The binder covered a patch of a DUF6174 domain-containing protein from Leptothrix ochracea, where a tryptophan-bearing loop lies beside the end of a helix.

Target: MKPIHGWAFSTLLFLLTSCGGSAAPAVPPTTWPAVTDRASAGARWAALGIRSYRFTLHTTCFCLPEEDIVITVQSGSMVSAIYALSGQAVPASRVSTLVATSVEGLLALIDSAAARPAAVLNVTYHPSLGYPQSMYIDWVQNMADDEFGYTVVNLTML

Starting binder: QYYYEIILSNYPDNEEAPDYRIEDAELKKEEIKDVVKELFGKDRVSDVEVLQLSEDEFAVLLVLDGKPYIVHVRRKKV

The predicted pose of the binder on its target:
């Protein structure tokens, strides 16, 4: 249907279109499901195809204190892990015991926790990128000192 | 001098639409947004968010004709 004299300056009608109501994506992306669970998070991360990035892993536990670890992933593989404050390389023996060295590894950690009947699992996901931002895992409910917190800090794409 | 491969994927089904190609000088993030809007039609596209995935790659999240898509934009040297 043709506009009936777009130049007729139907100013009231143009208030709807020309009023600079440039909230013209007036509808938030409601057809985009929010990233709220493991399935939608994994689908979002996979669809974006992010293969090179850097993030900081912060761990909270009843364990010996350790600096946050900065992990760099290139082309889908970890290429470095360094301690955030000292800047020293994480020893290879410690790298082999990290809970994850990539976002895909964190998603797999979540799957492992979810598969255990006694485990408690709470996760928040980045709403646009789908990576896990914070994770609380109690591997054996009602057993002290089996709770772990993991936080992804400063994830940047490379 | 660069050219850009533009691939439209229907989210979450990930069905890909035909490739598009443009030649241009180096495009910045904001210019990628404008190019994608022009390519698919300003009246059909809303809720555009551009994510730079690497030096040579962008993902554009948008709603086209009321449906969500991810547009992958890959820069190549001529």
């Amino acid at each position: 249907m043709k506009p009936i004299h777009g130049w007729a300056f139907s100013t009231l009608l143009f208030l709807l279109t020309s009023c600079g109501g440039s909230a013209a994506p007036a509808v938030p992306p409601t057809t985009w499901p929010a990233v709220t669970d493991r399935a939608s998070a994994g689908a979002r991360w996979a669809a974006l195809g992010i293969r090179s990035y850097r993030f900081t892993l912060h761990t909270t536990c009843f364990c010996l204190p350790e600096e946050d670890i900065v992990i760099t992933v290139q082309s889908g593989s970890m290429v470095s892990a360094i301690y955030a404050l000292s800047g020293q390389a994480v020893p290879a023996s410690r790298v082999s015991t990290l809970v994850a060295t990539s976002v895909e590894g964190l998603l797999a950690l979540i799957d492992s926790a979810a598969a255990r009947p006694a485990a408690v699992l709470n996760v928040t996901y980045h709403p646009s990128l789908g990576y896990p931002q914070s994770m609380y895992i109690d591997w054996v409910q009602n057993m002290a000192d089996d709770e772990f917190g993991y936080t992804v800090v400063n994830l940047t794409m490379l | 001098q660069y050219y850009y491969e533009i691939i439209l994927s229907n989210y979450p089904d990930n069905e890909e639409a035909p490739d598009y190609r443009i030649e241009d000088a180096e495009l910045k993030k904001e210019e990628i947004k404008d190019v994608v809007k022009e390519l698919f039609g300003k009246d059909r596209v809303s809720d555009v968010e551009v994510l730079q995935l690497s030096e040579d790659e962008f993902a554009v999240l948008l709603v086209l004709d009321g449906k969500p898509y991810i547009v992958h934009v890959r820069r190549k040297k001529v």

Every structure and effect on binding described here came from computation, not from experiment. At the start, the binder's sheet and its loop residue Y11 met target W32, A47, L48 and I50. Each design added a binder mutation to the incumbent, the best design so far.

## Design 1: V63L

V63L, in strand 4, was predicted to leave binding about unchanged. Valine had grazed target P29, T31 and W32, while the longer leucine rested against T30 and T31 in a shifted pose. The starting binder remained the incumbent.

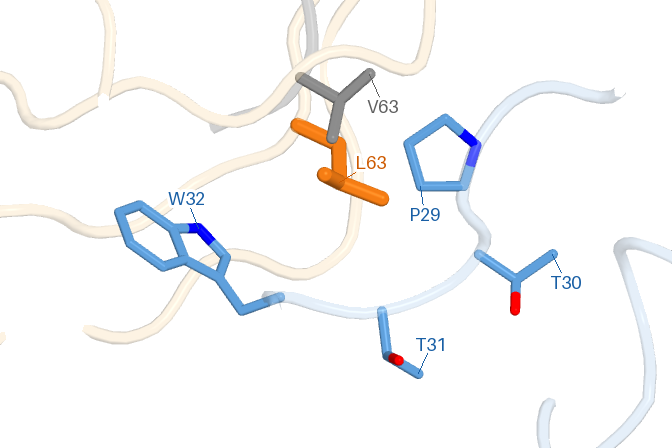
V63L near target P29, T30, T31 and W32, with the old side chain gray, the new one orange and target residues blue. Each close-up shows one of several predicted models, with close polar atoms joined by dashes; a bond that most other predictions lack is treated as absent in the text.

## Design 2: H72M

H72M, in strand 5, was expected to reduce affinity. Histidine had hydrogen-bonded to the target's A47 backbone and leaned on L48. Methionine cannot replace that bond, which may be why no reliable pose emerged.

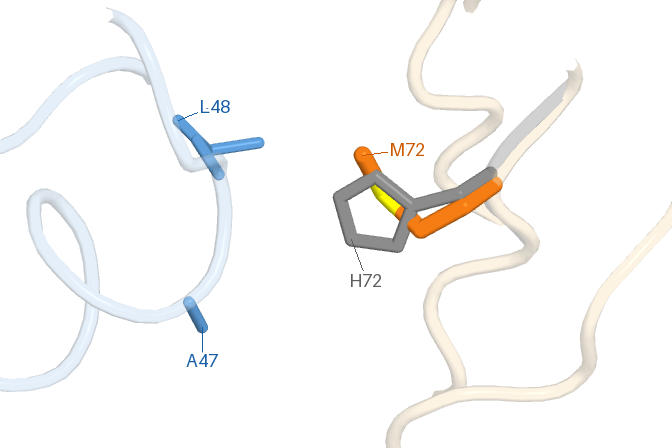
H72M laid onto the earlier pose, with target A47 and L48.

## Design 3: E49Y

The strand 3 mutation E49Y made binding less likely, by the model. Glutamate had only brushed target S128, and the tyrosine variant could not be placed confidently. So faint a contact does not explain the result.

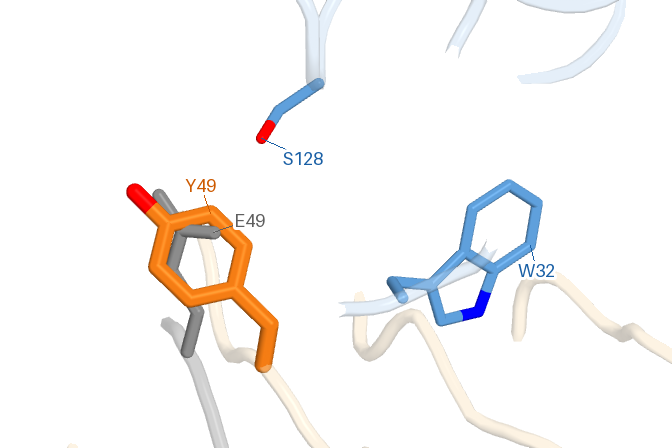
E49Y with target W32 and S128.

## Design 4: I70Y

I70Y, in strand 5, was predicted to bind worse. Isoleucine had nestled against target W32, A47 and L48. Tyrosine gave no dependable pose, perhaps because its long, polar-tipped ring did not fit that hydrophobic space.

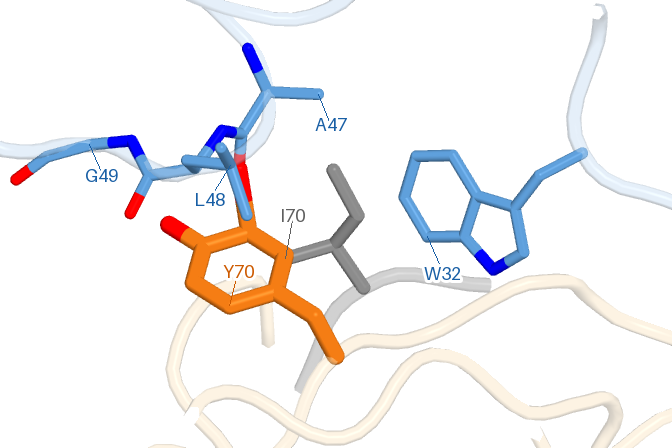
I70Y with target W32, A47, L48 and G49.

## Design 5: L53K

L53K, in strand 3, was expected to greatly enhance affinity. Like leucine, lysine lay against target I50, but it also hydrogen-bonded to the L48 backbone. Lysine plausibly suits this spot because its hydrocarbon stem can pack while its amine reaches a carbonyl at the helix end.

Binder L51 also gained contact with target L129 and M157, and binder L61 with target L48. This design became the incumbent.

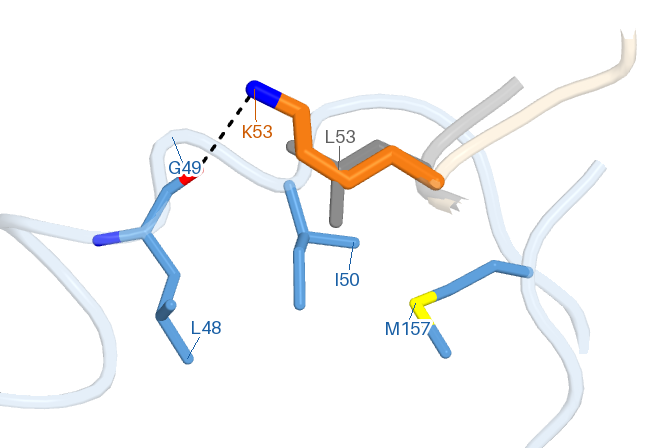
L53K with target L48, G49, I50 and M157.

## Design 6: L39I

With L39I, in helix 1, the design was expected to be a weaker binder. Neither side chain touched the target consistently, so contacts offer no explanation. Isoleucine's beta branching may suit the helix less well.

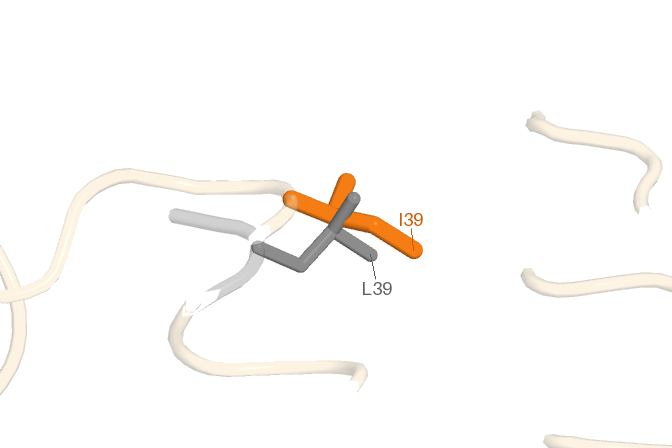
L39I, with no target residue close enough to draw.

## Design 7: Y11V

The loop mutation Y11V was predicted to bind far worse. Tyrosine had packed against target W32, P33, R44 and A47 and hydrogen-bonded to R44. Valine, presumably too short, held none of these. Binder D47 also moved its hydrogen bond from the target's T31 backbone to that of W32.

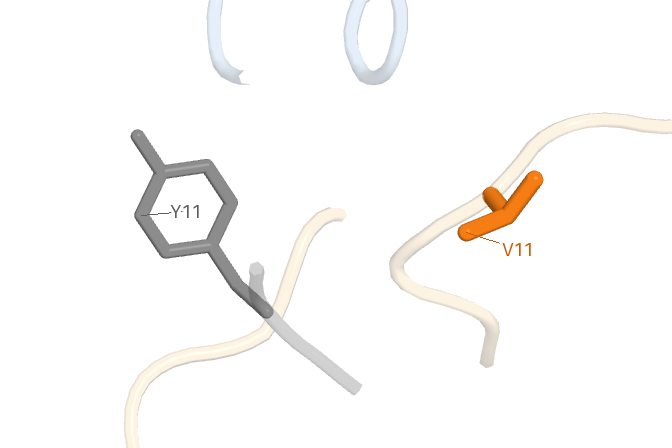
Y11V, with the old binder laid onto the new pose and no target residue close enough to draw.

## Design 8: Y11N

Y11N was also much less likely to bind, by the model. Asparagine can form hydrogen bonds but kept no lasting target contact, suggesting that polarity could not replace tyrosine's reach and ring. The pose moved, binder D47 switched partners as before, and binder L51 lost target M157.

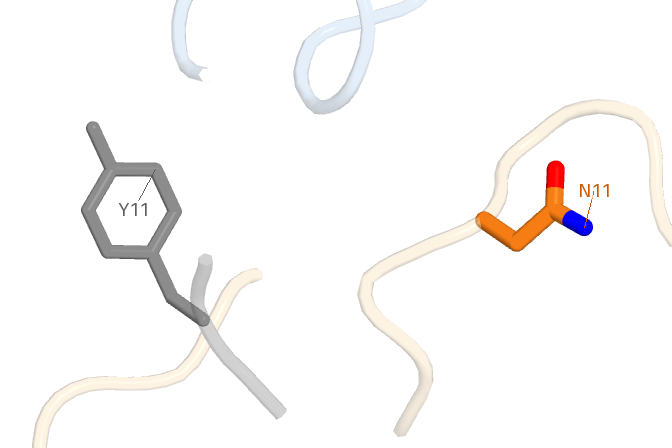
Y11N, with the old binder laid onto the new pose and no target residue within drawing range.

## Design 9: Y69L

Y69L, in strand 5, was expected to lower affinity. Both residues merely skimmed target W32, so the effect was probably indirect. In the altered pose, binder Y11 gained target A46 but lost W32, P33 and its bond to R44. New contacts from binder D47 and E49 to target P29 apparently did not compensate.

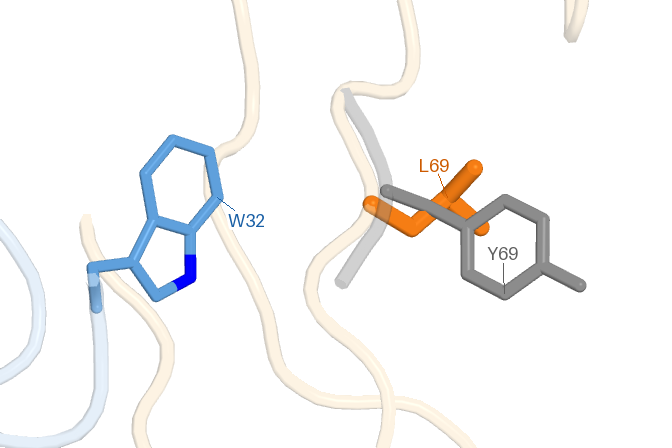
Y69L near target W32, with the old binder laid onto the new pose.

## Design 10: D47K

D47K, in a loop, gave a much weaker predicted binder. Aspartate had touched target T31 and hydrogen-bonded to its backbone. Lysine kept only the packing, and binder Y11 lost target P33. Swapping a short acceptor for a long, positive donor may have unsettled this edge.

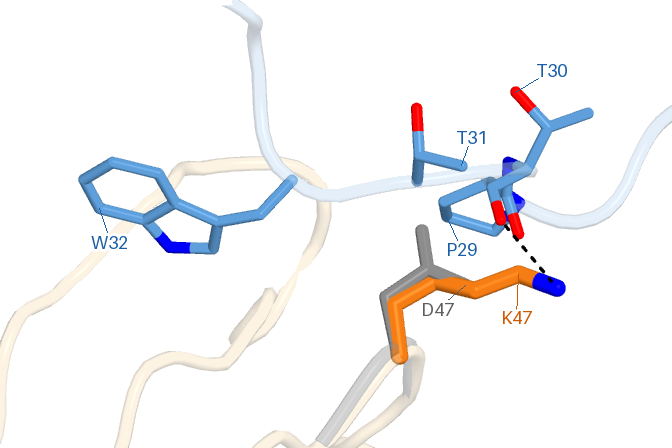
D47K with target P29, T30, T31 and W32, the old binder laid onto the new pose.

## Design 11: L62F

L62F, in strand 4, was predicted to bind worse. The main-chain hydrogen bond to target W32 survived, but the larger ring may have disturbed its neighbors. Binder Y11 lost target P33, binder D47 traded the target's T31 backbone for W32's, and binder S46 gained a bond to the target's T30 backbone.

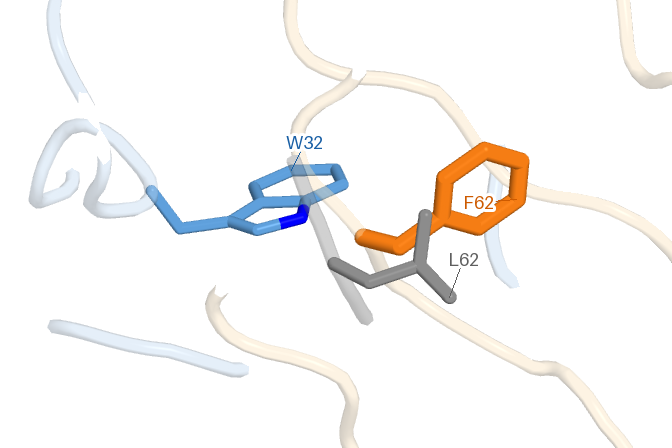
L62F beside target W32.

## Design 12: N14R

By the model, the loop mutation N14R made binding far less likely. Asparagine had lightly touched target A47, and arginine found no stable partner. The binder shifted, bringing its P12 against target G49 while its Y11 lost target W32, P33 and the R44 bond. Displacing Y11 was probably the larger cost.

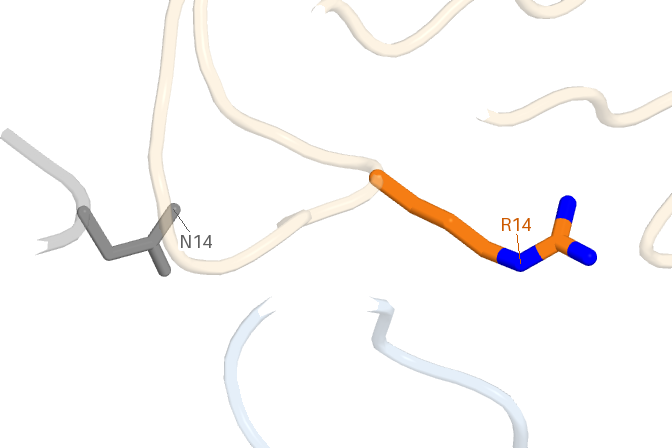
N14R, with the old binder laid onto the new pose and no target residue near enough to show.

## Design 13: L62N

L62N was expected to be a weaker binder. The backbone bond to target W32 gave way to a glancing contact, and binder D47 lost its bond to target T31. Since phenylalanine also fell short, leucine's size and hydrophobicity may help position this strand.

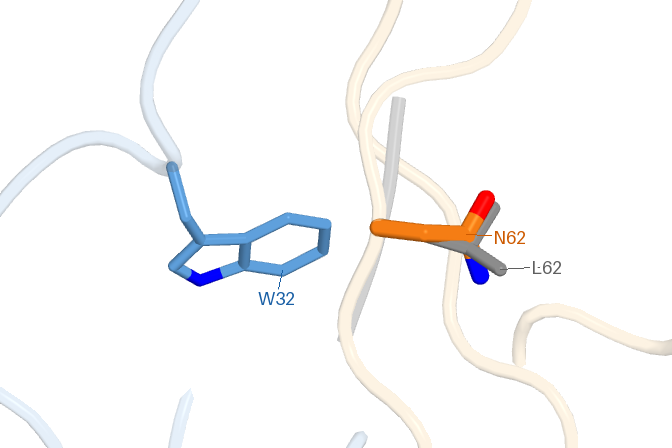
L62N beside target W32.

## Design 14: I70Y

I70Y, now in the K53 background, was predicted to bind much worse. Isoleucine's packing against target W32, A47 and L48 again gave way to an uncertain pose, consistent with tyrosine crowding the site.

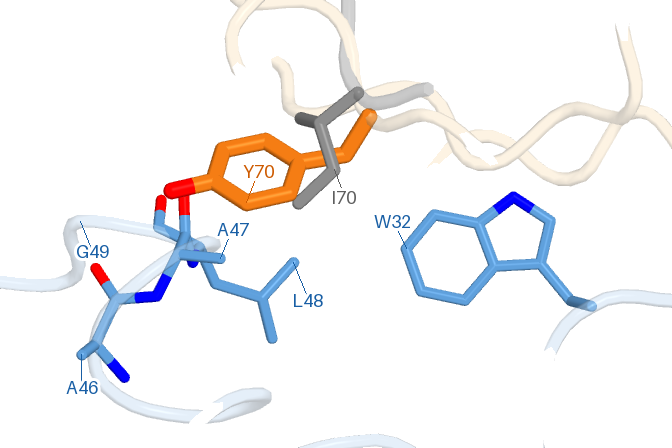
I70Y laid onto the earlier pose, with target W32, A46, A47, L48 and G49.

## Design 15: L51E

L51E, in strand 3, was expected to reduce affinity sharply. Leucine had sat against target L48, L129 and M157, whereas glutamate yielded no trustworthy complex. Burying a carboxylate among those nonpolar side chains would likely be costly.

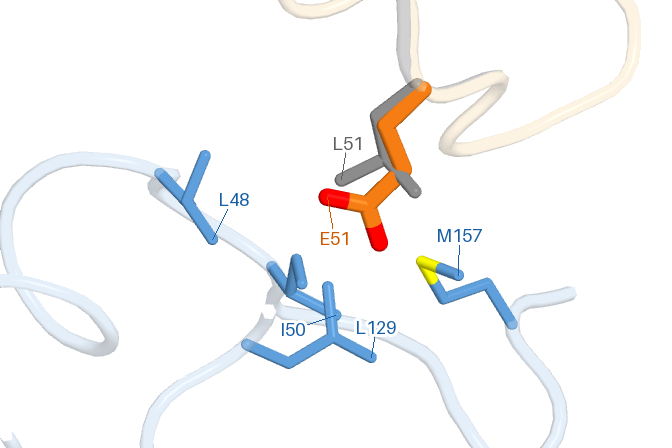
L51E laid onto the earlier pose, with target L48, I50, L129 and M157.

## Design 16: A59V

For A59V, in strand 4, the prediction was far worse binding. Both residues just reached target L48, but binder L51 lost its packing there, perhaps nudged by the added bulk. Binder E49 gained a hydrogen bond to target S128, and binder D47 switched from the target's T31 backbone to W32's.

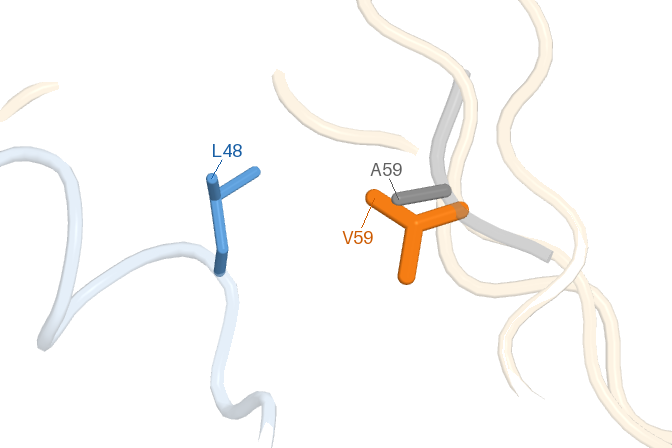
A59V next to target L48.

## Design 17: V63L

V63L, this time alongside K53, was predicted to bind better. Valine had packed only on target T30, while leucine spanned T30, T31 and W32. The pose shifted and binder D47 lost its bond to target T31, so that bond was evidently dispensable here.

In design 1, leucine had not packed on target W32, which suggests that K53 helped seat the binder where the extra length was useful. This design became the incumbent, carrying both mutations.

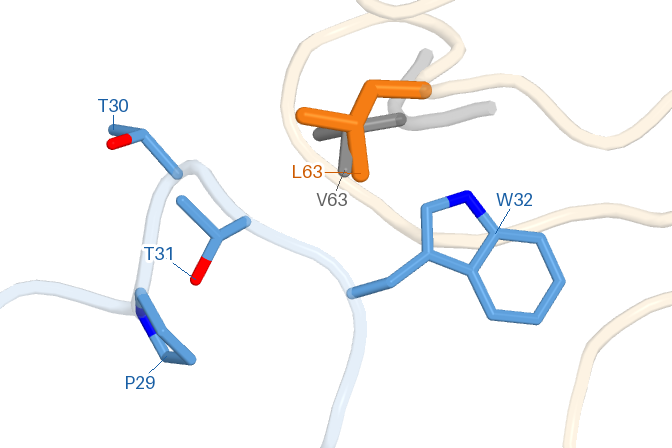
V63L with target P29, T30, T31 and W32.

## Design 18: Y11W

Y11W was expected to be a far weaker binder. Tryptophan kept target W32 and A47 but lost P33 and R44, hydrogen bond included. As the pose changed, binder L51 left target M157, and binder K53 lost a bond the incumbent made to the target's G49 backbone. With valine and asparagine also faring poorly, the site seemed to need tyrosine's particular shape and hydroxyl.

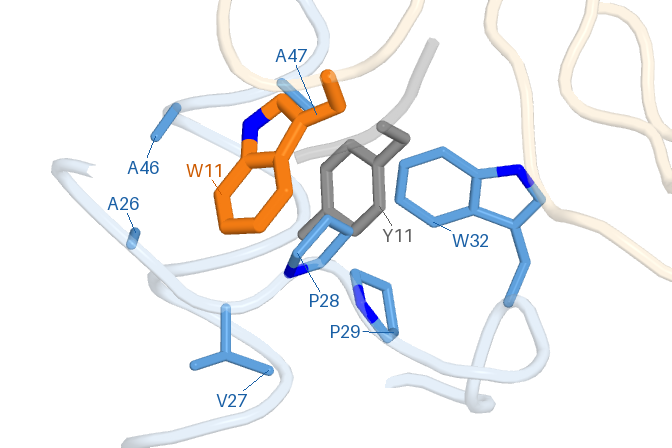
Y11W with target A26, V27, P28, P29, W32, A46 and A47, the old binder laid onto the new pose.

## Design 19: A59S

A59S was much less likely to bind, by the model. Serine, like alanine, only grazed target L48. Binder D47 gained contacts with target T31 and W32, but binder Y11 lost target P33 and binder K53 lost its bond to target G49. Together with A59V, this hinted at a spot intolerant of either bulk or polarity, though the direct contacts did not show why.

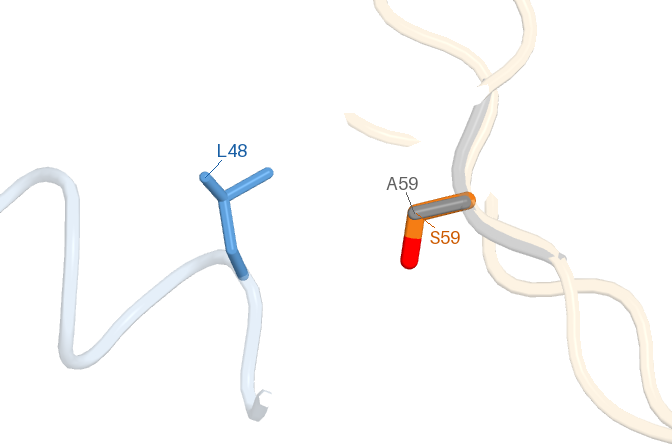
A59S next to target L48.

## What the target wants

The best design was design 17, L53K+V63L, predicted to bind far better than the start, with a confidently modelled interface.

Final binder: QYYYEIILSNYPDNEEAPDYRIEDAELKKEEIKDVVKELFGKDRVSDVEVLQKSEDEFAVLLLLDGKPYIVHVRRKKV

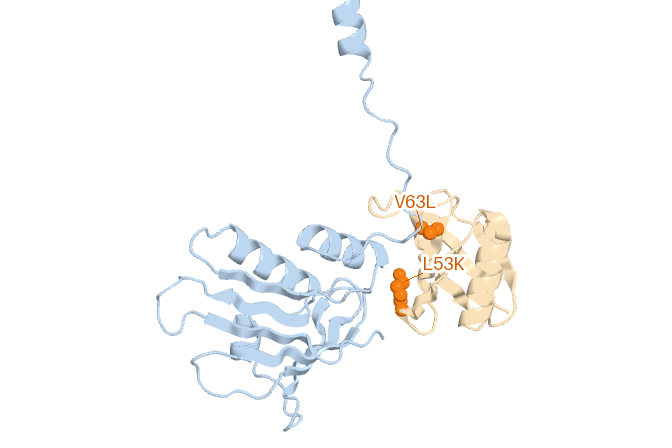
The final complex, with the target pale blue, the binder pale orange and the changed side chains K53 and L63 as orange spheres.

The predictions favor hydrophobic coverage of target W32 and L48. Binder L61 and I70 touched both, P68 covered target W32 and P33, and H72 rested on target L48. They also favor leucine at binder position 51 against target L48, L129 and M157, at 62, whose backbone bonded to target W32, and, with K53 present, at 63 along target T30 to W32.

Around that core, they favor binder K53, lying on target I50 and bonding to the L48 and G49 backbones, and binder Y11, reaching from target W32 to R44.

On the binder, they argue against tyrosine at 70, a negative charge at 51, lysine at 47, methionine at 72, enlarging A59 and replacing Y11. Even N14, L39, E49 and Y69, which made little or no target contact, were better left alone than given the substitutions tried.